# A nanobody against a Streptacidiphilus nuclear transport factor 2 family protein

Target sequence: MNTNTTEISRNVVEAYIEALSSGRIDDAKAMFAEDATWTLGGDLPMSGTWHGRKGIFEDFLGLAFGRLDATTVALNTTNLVAVGDTVVVEWTSDATARDGGHYHQQCAGFFIVRDGLIAAVREYFDTDHARRVLFAA

Starting nanobody (both chains numbered sequentially): QVQLQESGGGLVQAGGSLRLSCAASGIDIILNIAAWYRQTPGKQRERIAIITIGGVTKYVDSVKGRFTISRDDAKNTMYLQMNSLIPEDTAVYYCNLAVYRLGKMEQFWGRGTQVTVSS

Backbone model:
Amino acid sequence: MNTNTTEISRNVVEAYIEALSSGRIDDAKAMFAEDATWTLGGDLPMSGTWHGRKGIFEDFLGLAFGRLDATTVALNTTNLVAVGDTVVVEWTSDATARDGGHYHQQCAGFFIVRDGLIAAVREYFDTDHARRVLFAA
Amino acid sequence: QVQLQESGGGLVQAGGSLRLSCAASGIDIILNIAAWYRQTPGKQRERIAIITIGGVTKYVDSVKGRFTISRDDAKNTMYLQMNSLIPEDTAVYYCNLAVYRLGKMEQFWGRGTQVTVSS
Repeated sequence: MNTNTTEISRNVVEAYIEALSSGRIDDAKAMFAEDATWTLGGDLPMSGTWHGRKGIFEDFLGLAFGRLDATTVALNTTNLVAVGDTVVVEWTSDATARDGGHYHQQCAGFFIVRDGLIAAVREYFDTDHARRVLFAA
Repeated sequence: QVQLQESGGGLVQAGGSLRLSCAASGIDIILNIAAWYRQTPGKQRERIAIITIGGVTKYVDSVKGRFTISRDDAKNTMYLQMNSLIPEDTAVYYCNLAVYRLGKMEQFWGRGTQVTVSS
């Protein structure tokens, strides 16, 4: 594994993070492979594997933003480690839920990069918090 | 020290073609997001084409189908092929590389090259 592979992987994920944080969703989508997957761990209604740019950025994000006031969403990267094709990111997500509750989430994700594109993401966070704030009846 | 240098601008008749080049030193084009911008007097600089690290290209509607961004990693150079030029394409064209760290972006710019399309 050469240092160029690690640098490419880091830079692709960093570019994704900046584009998403700036609200440039089309730029963020361009960092992903067309058949990429995003897997959210746990047993929430939105948990599981989402396929393709459309599945990730329309369906998965649609469920999340549909329960949040998107204008209040703040994402803050707190750590990033890259080795080879794998980038591990820690970040926080803060937002106001549509019913007025405060959503404050601590997240970690494994980003797998192939051919300069994000091919897979495995995400983990506090599912109890998400269930209470976003999915309570 | 990072340096970007455009070349290939000039005067061309409407319907003509130009190829702009941007040579980079001190930074690798393949490791970063590369883009072309243009600016007409009195207006903000506009991103017209981008190529991602993974090779995905995107264009603004006004140039889509006419302009092509590409790169030559061995020469550390990126290009903008401009076909079917119209007078509205008259502008200063800038090459750009973006570097990202912890959600922040630092951009590097060339000095610009003038393209003038006569009717």

All structures and binding outcomes here are computed predictions, with no experimental measurements behind them.

## CDR2 and the helix around target Asp27

Q: Swaps are made in the binder's best design so far, the reference. Binder Lys58 contacts target Asp26 and salt-bridges Asp27, while Ile30 and Gln107 lack steady contacts. Would p.Ile30Arg/p.Lys58Val/p.Gln107Glu change binding?

A: No, predicted binding is essentially unchanged, so the reference stays. Val58 loses the salt bridge, while Arg30 hydrogen-bonds to target Thr3, perhaps compensating.

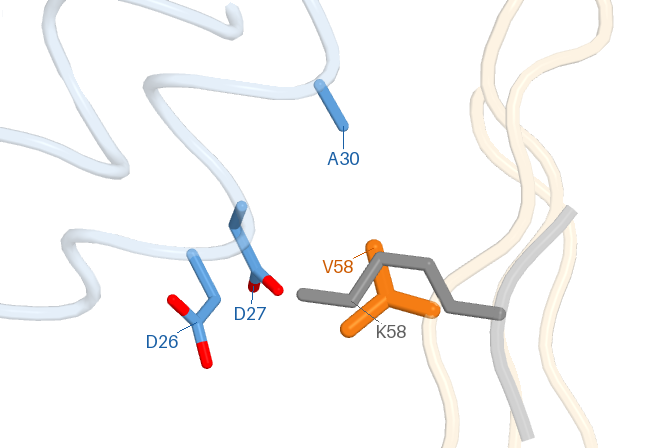
The p.Lys58Val swap near target Asp26, Asp27 and Ala30, with old side chains gray, new ones orange and target residues blue. In every panel, a dashed line is a polar contact in that particular model; the description keeps to bonds found in a majority of the models.

Q: Binder Thr52 rests against target Met31. Can p.Thr52Phe be regarded as beneficial?

A: Yes, it is predicted to help and becomes the reference. Phe52 covers target Asp27, Ala30 and Met31. The broader nonpolar surface probably outweighs binder Lys58 losing its hold on target Asp26.

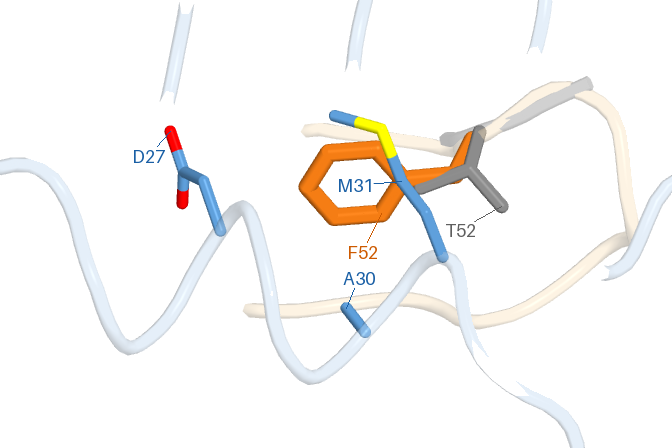
The p.Thr52Phe swap beside target Asp27, Ala30 and Met31.

## Around target Asn11 and Glu14

Q: Binder Ile53 lies against target Asn11 and Val12, Tyr100 covers target Glu14, Ala15 and Glu18, and Arg101 grazes that Glu14. Would p.Ile53Val/p.Tyr100Asp/p.Arg101Tyr hurt the grip?

A: Yes, predicted binding weakens greatly, and the swaps are dropped. No reliable pose emerges. An aspartate between target glutamates could be repelled, though no swap is isolated.

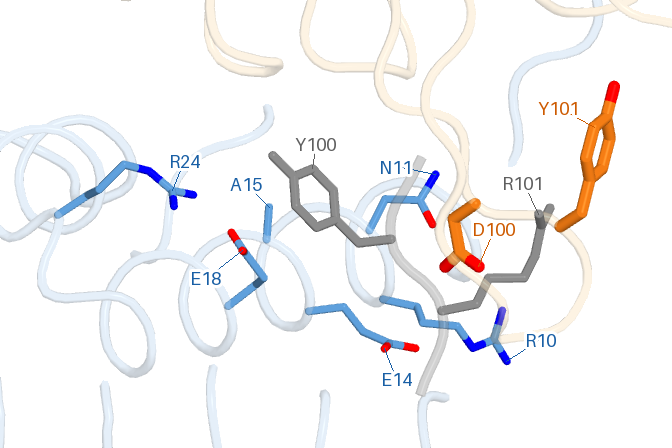
The p.Tyr100Asp/p.Arg101Tyr swaps, overlaid on the earlier pose, near target Glu14, Ala15 and Glu18.

Q: Binder Leu31 touches target Ile8, and its backbone hydrogen-bonds to target Asn11. Does p.Leu31Ser undermine the reference?

A: Yes, severely in the prediction, so leucine stays. The variant cannot be placed with confidence. Small, polar serine probably offers too little nonpolar surface to this helix.

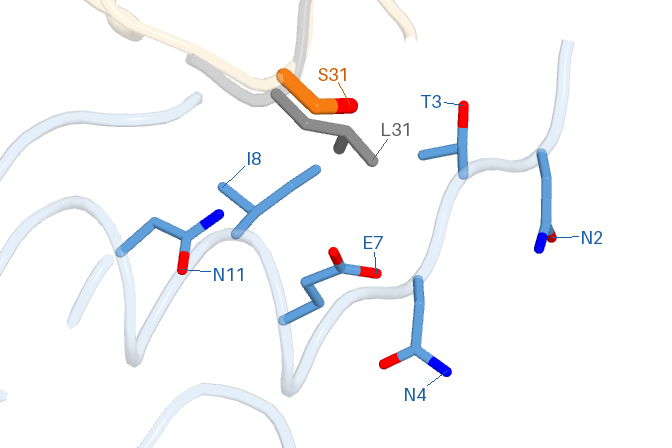
The p.Leu31Ser swap, overlaid on the earlier pose, near target Glu7, Ile8 and Asn11.

Q: Binder Ile53 meets target Asn11 and Val12, and Tyr100 spans target Glu14, Ala15 and Glu18. Would p.Ile53Lys/p.Tyr100Ile alter binding?

A: Yes, predicted binding is far weaker, and neither swap is kept. The pose is uncertain. A charge beside target Val12, the lost aromatic ring or both may be responsible.

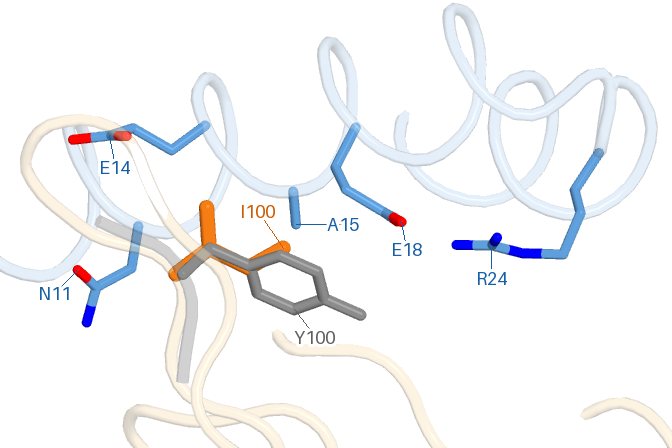
The p.Tyr100Ile swap, overlaid on the earlier pose, near target Glu14, Ala15 and Glu18.

## Target Ala30 and the N-terminus

Q: Binder Val56 sits against target Ala30, while Lys58 now only brushes target Asp26, Asp27 and Ala30. Is p.Val56Thr/p.Lys58Asn beneficial?

A: Yes, predicted binding improves, making this the reference. Thr56, similar to valine in shape, adds a hydroxyl and hydrogen-bonds to the backbone of target Ala30. Asn58 remains peripheral. That bond is a plausible cause, but the swaps come together.

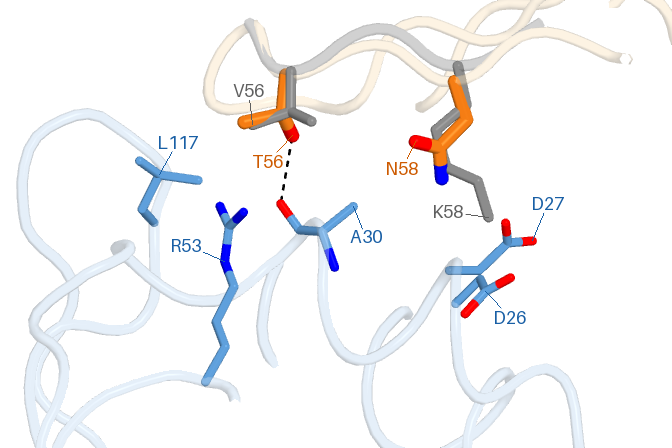
The p.Val56Thr/p.Lys58Asn swaps near target Asp26, Asp27 and Ala30.

Q: Binder Ile30 grazes target Thr3. Would p.Ile30Glu hurt the grip?

A: No, predicted binding holds steady, and the reference stays. Glu30 only skims target Asn4, suggesting a tolerant edge position.

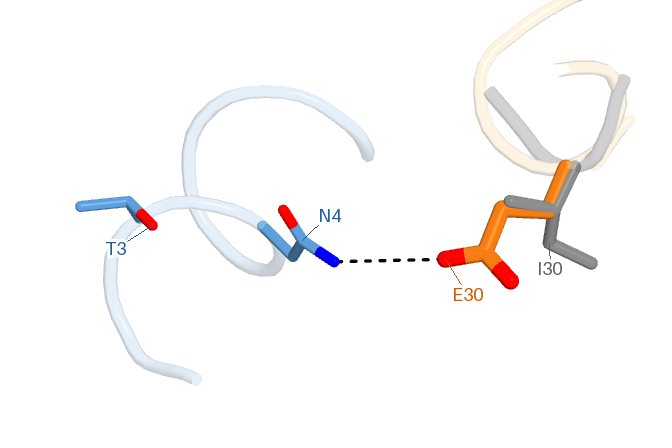
The p.Ile30Glu swap near target Thr3 and Asn4.

Q: Binder Asp28 touches target Met1, and Phe52 covers target Asp27, Ala30 and Met31. Does p.Asp28Gln/p.Phe52Glu undermine the reference?

A: Yes, the predicted loss is large, and both are discarded. No dependable pose is found. Glu52 would replace nonpolar packing with negative charge near target Asp27, although Gln28 may contribute.

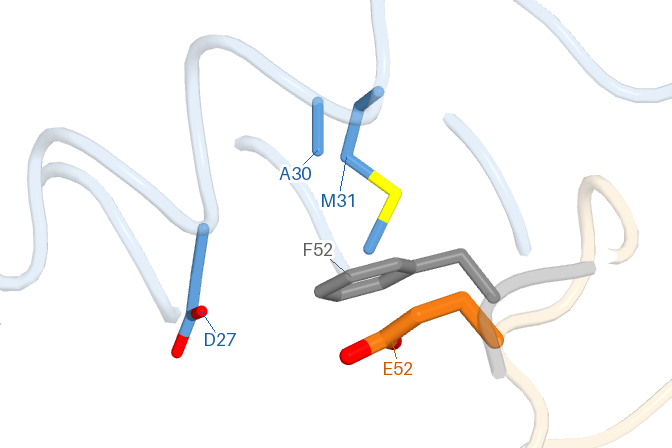
The p.Phe52Glu swap beside target Asp27, Ala30 and Met31.

## CDR1, CDR3 and the target's first helix

Q: Binder Ile27 has no steady contact, and Gly103 brushes target Glu14 and Glu18. Would p.Ile27Phe/p.Gly103Lys change binding?

A: Yes, predicted binding is weaker, so the reference stays. Neither new residue engages the target, and binder Leu102 loses its backbone hydrogen bond to target Glu14. Replacing flexible glycine may reshape CDR3, though Phe27 could also matter.

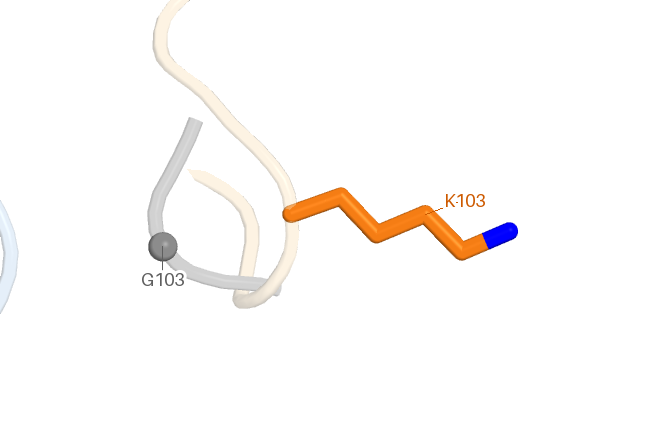
The p.Gly103Lys swap, with the old binder overlaid on the new pose and no target residue close enough to draw.

Q: Binder Leu31 contacts target Thr3, Glu7 and Ile8, with a backbone bond to Asn11. Can p.Leu31Val be considered beneficial?

A: No, it is predicted to be detrimental and is set aside. Val31 keeps target Glu7 and Asn11 but loses Thr3 and Ile8, and binder Met105 leaves target Glu18. Shorter reach probably costs packing in this setting.

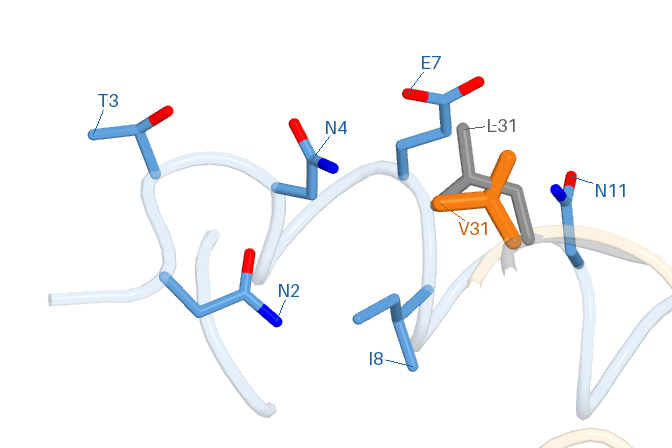
The p.Leu31Val swap near target Thr3, Glu7, Ile8 and Asn11.

Q: Binder Ile30 grazes target Thr3, Leu31 touches target Thr3, Glu7, Ile8 and Asn11, and Val99 has no steady partner. Would p.Ile30Glu/p.Leu31Val/p.Val99Lys hurt the grip?

A: No, predicted binding improves, and all three enter the reference. Lys99 salt-bridges target Glu7 and lies along Asn11. Glu30 reaches target Ile8, while Val31 meets target Asn4 and Glu7. Neither CDR1 swap helps alone, which points to Lys99 or to the combination.

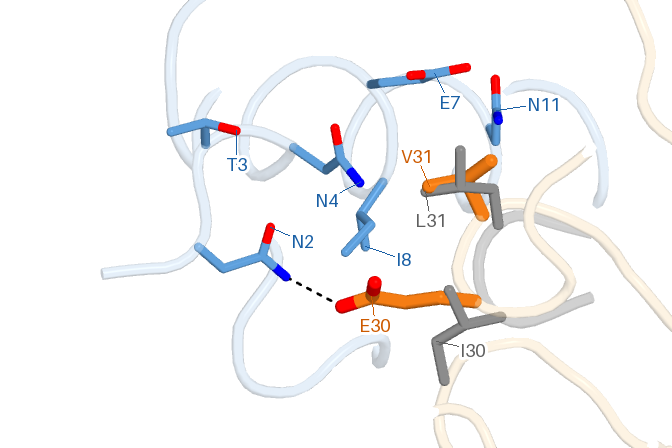
The p.Ile30Glu/p.Leu31Val swaps near target Asn4, Glu7, Ile8 and Asn11.

Q: Binder Lys99 pairs with target Glu7 and rests on Asn11. Does p.Lys99Phe undermine the reference?

A: Yes, predicted binding falls sharply, so lysine stays. Phe99 merely skims target Asn11, and the Glu7 salt bridge disappears, as does one between binder Arg101 and target Glu14. Positive charge appears to suit this spot better than nonpolar bulk.

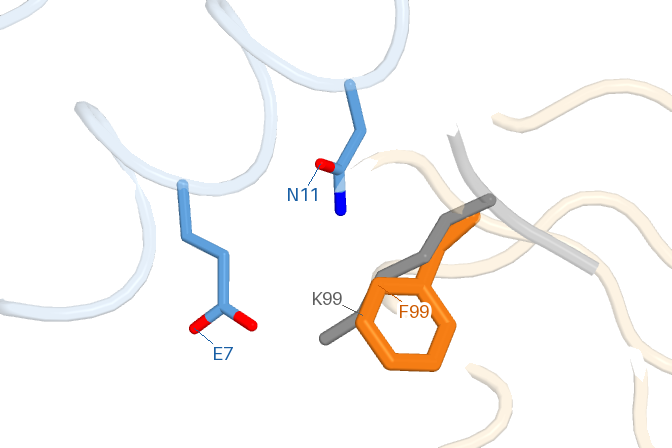
The p.Lys99Phe swap beside target Glu7 and Asn11.

## Across the three CDR loops

Q: Binder Phe52 covers target Asp27, Ala30 and Met31. Binder Gly54 shares a backbone hydrogen bond with target Gly116, and Tyr100 lies across target Glu14, Ala15 and Glu18, hydrogen-bonding to the last. Would p.Phe52Met/p.Gly54Asn/p.Tyr100Lys alter binding?

A: Yes, predicted binding is much weaker, and the reference stays. Without a credible pose, the cause is unclear. Lys100 complements the nearby glutamates in charge, but both aromatic rings and the glycine are gone.

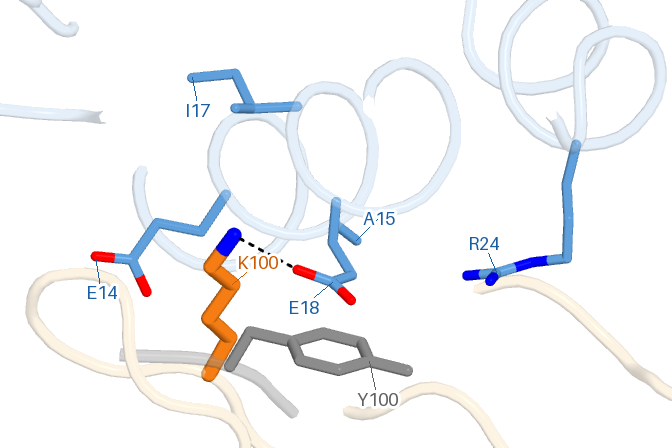
The p.Tyr100Lys swap near target Glu14, Ala15 and Glu18.

Q: Binder Ile33 touches target Ala15, Phe52 covers target Asp27, Ala30 and Met31, and Gly54 bonds to target Gly116. Is p.Ile33Val/p.Phe52Leu/p.Gly54Lys beneficial?

A: No, it is predicted to be highly detrimental and is dropped. The binder's placement is unreliable. Lys54 may crowd the close backbone approach, or the smaller residues at 33 and 52 may leave gaps.

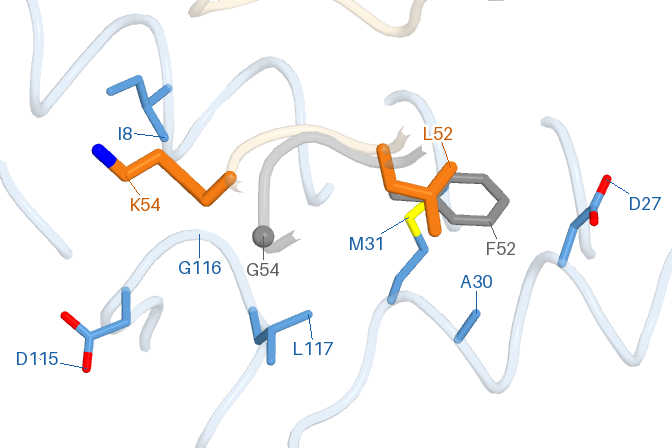
The p.Phe52Leu/p.Gly54Lys swaps near target Ala30, Met31 and Gly116.

Q: Binder Val31 contacts target Asn4 and Glu7, with a backbone bond to Asn11. Would p.Val31Leu hurt the grip?

A: No, predicted binding holds steady, and valine stays. Leu31 keeps the backbone bond and takes over target Ile8 from binder Glu30, while binder Lys99 loses its packing against target Asn11. Leucine's earlier advantage apparently depends on its neighbors.

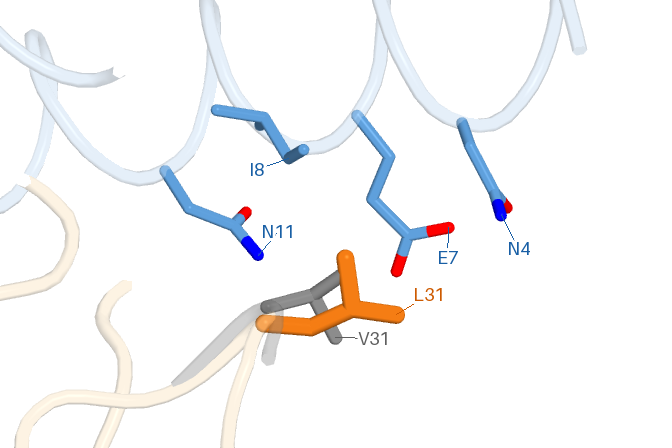
The p.Val31Leu swap near target Asn4, Glu7, Ile8 and Asn11.

Q: Binder Thr56 touches target Ala30 and hydrogen-bonds to its backbone, while Ala98 has no steady contact. Does p.Thr56Ile/p.Ala98Val undermine the reference?

A: Yes, heavily in the prediction, so neither is kept. Ile56 still touches target Ala30 but cannot form the bond, and binder Asn58 loses its bond to target Asp26. The missing hydroxyl is a likely factor, though Val98 could disturb CDR3 without touching the target.

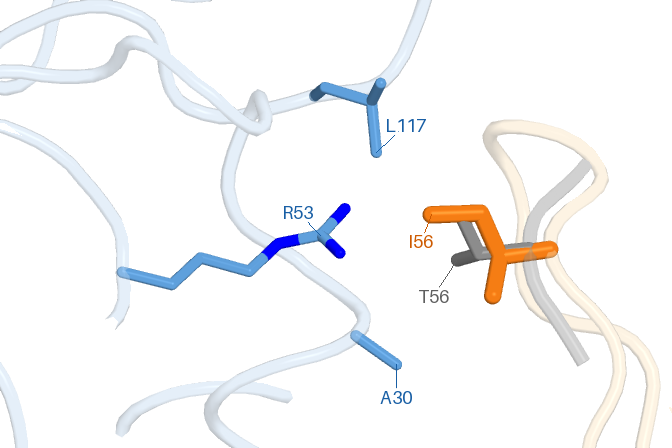
The p.Thr56Ile swap beside target Ala30.

Q: Binder Thr56 bonds to target Ala30, Lys99 pairs with target Glu7, and Tyr100 covers target Glu14, Ala15 and Glu18. Would p.Thr56Ile/p.Lys99His/p.Tyr100His change binding?

A: Yes, predicted binding is far weaker, and the reference stays. Ile56 loses its hydrogen bond, mostly neutral His99 lacks the salt bridge, and His100 gives up target Ala15 and the bond to Glu18. Binder Arg101 also loses its bridge to target Glu14. These losses probably add up.

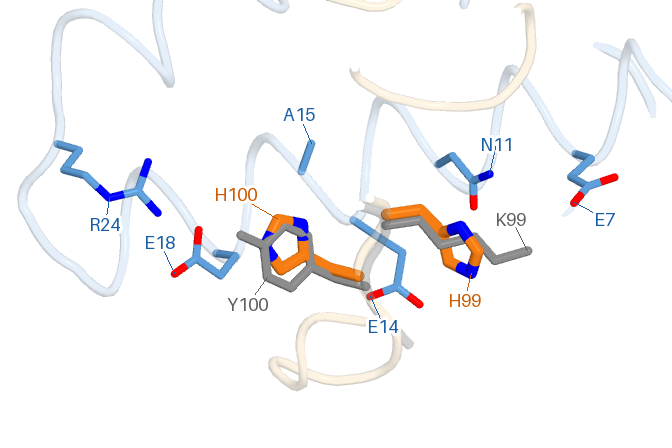
The p.Lys99His/p.Tyr100His swaps near target Glu7, Asn11, Glu14, Ala15 and Glu18.

## What this target wants

The best design carries p.Ile30Glu/p.Leu31Val/p.Thr52Phe/p.Val56Thr/p.Lys58Asn/p.Val99Lys and is predicted to bind far better than the starting nanobody.

Final sequence: QVQLQESGGGLVQAGGSLRLSCAASGIDIEVNIAAWYRQTPGKQRERIAIIFIGGTTNYVDSVKGRFTISRDDAKNTMYLQMNSLIPEDTAVYYCNLAKYRLGKMEQFWGRGTQVTVSS

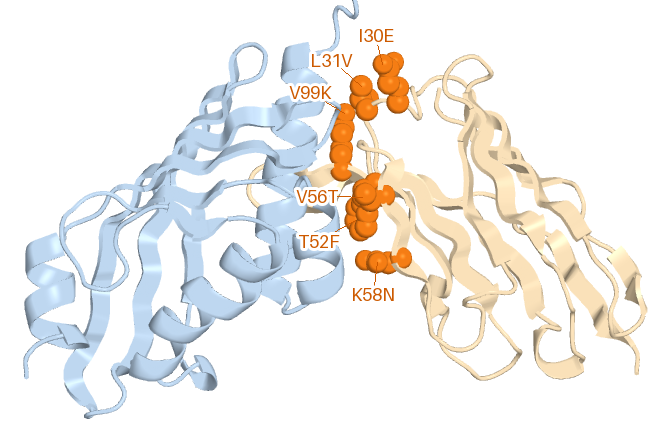
The final complex, with the target pale blue, the binder pale orange and side chains that differ from the start as orange spheres.

Single swaps give the clearest guidance. The predictions favor phenylalanine at binder position 52, over target Ala30 and Met31, and lysine at 99, facing target Glu7. Position 31 wants a nonpolar side chain, with valine matching leucine once Glu30 and Lys99 are present. Position 30 appears tolerant.

Combined swaps suggest, less firmly, keeping binder Thr56 for the target's Ala30 backbone, Gly54 for target Gly116, and nonpolar Ile33 and Ile53 against the first helix. They also favor binder Tyr100 across target Glu14, Ala15 and Glu18, with Arg101 pairing with that Glu14.

The predictions argue against serine at binder position 31 and phenylalanine at 99. More tentatively, they disfavor acids at 52 or 100, replacing Gly54 or Gly103, and losing the hydroxyl at 56.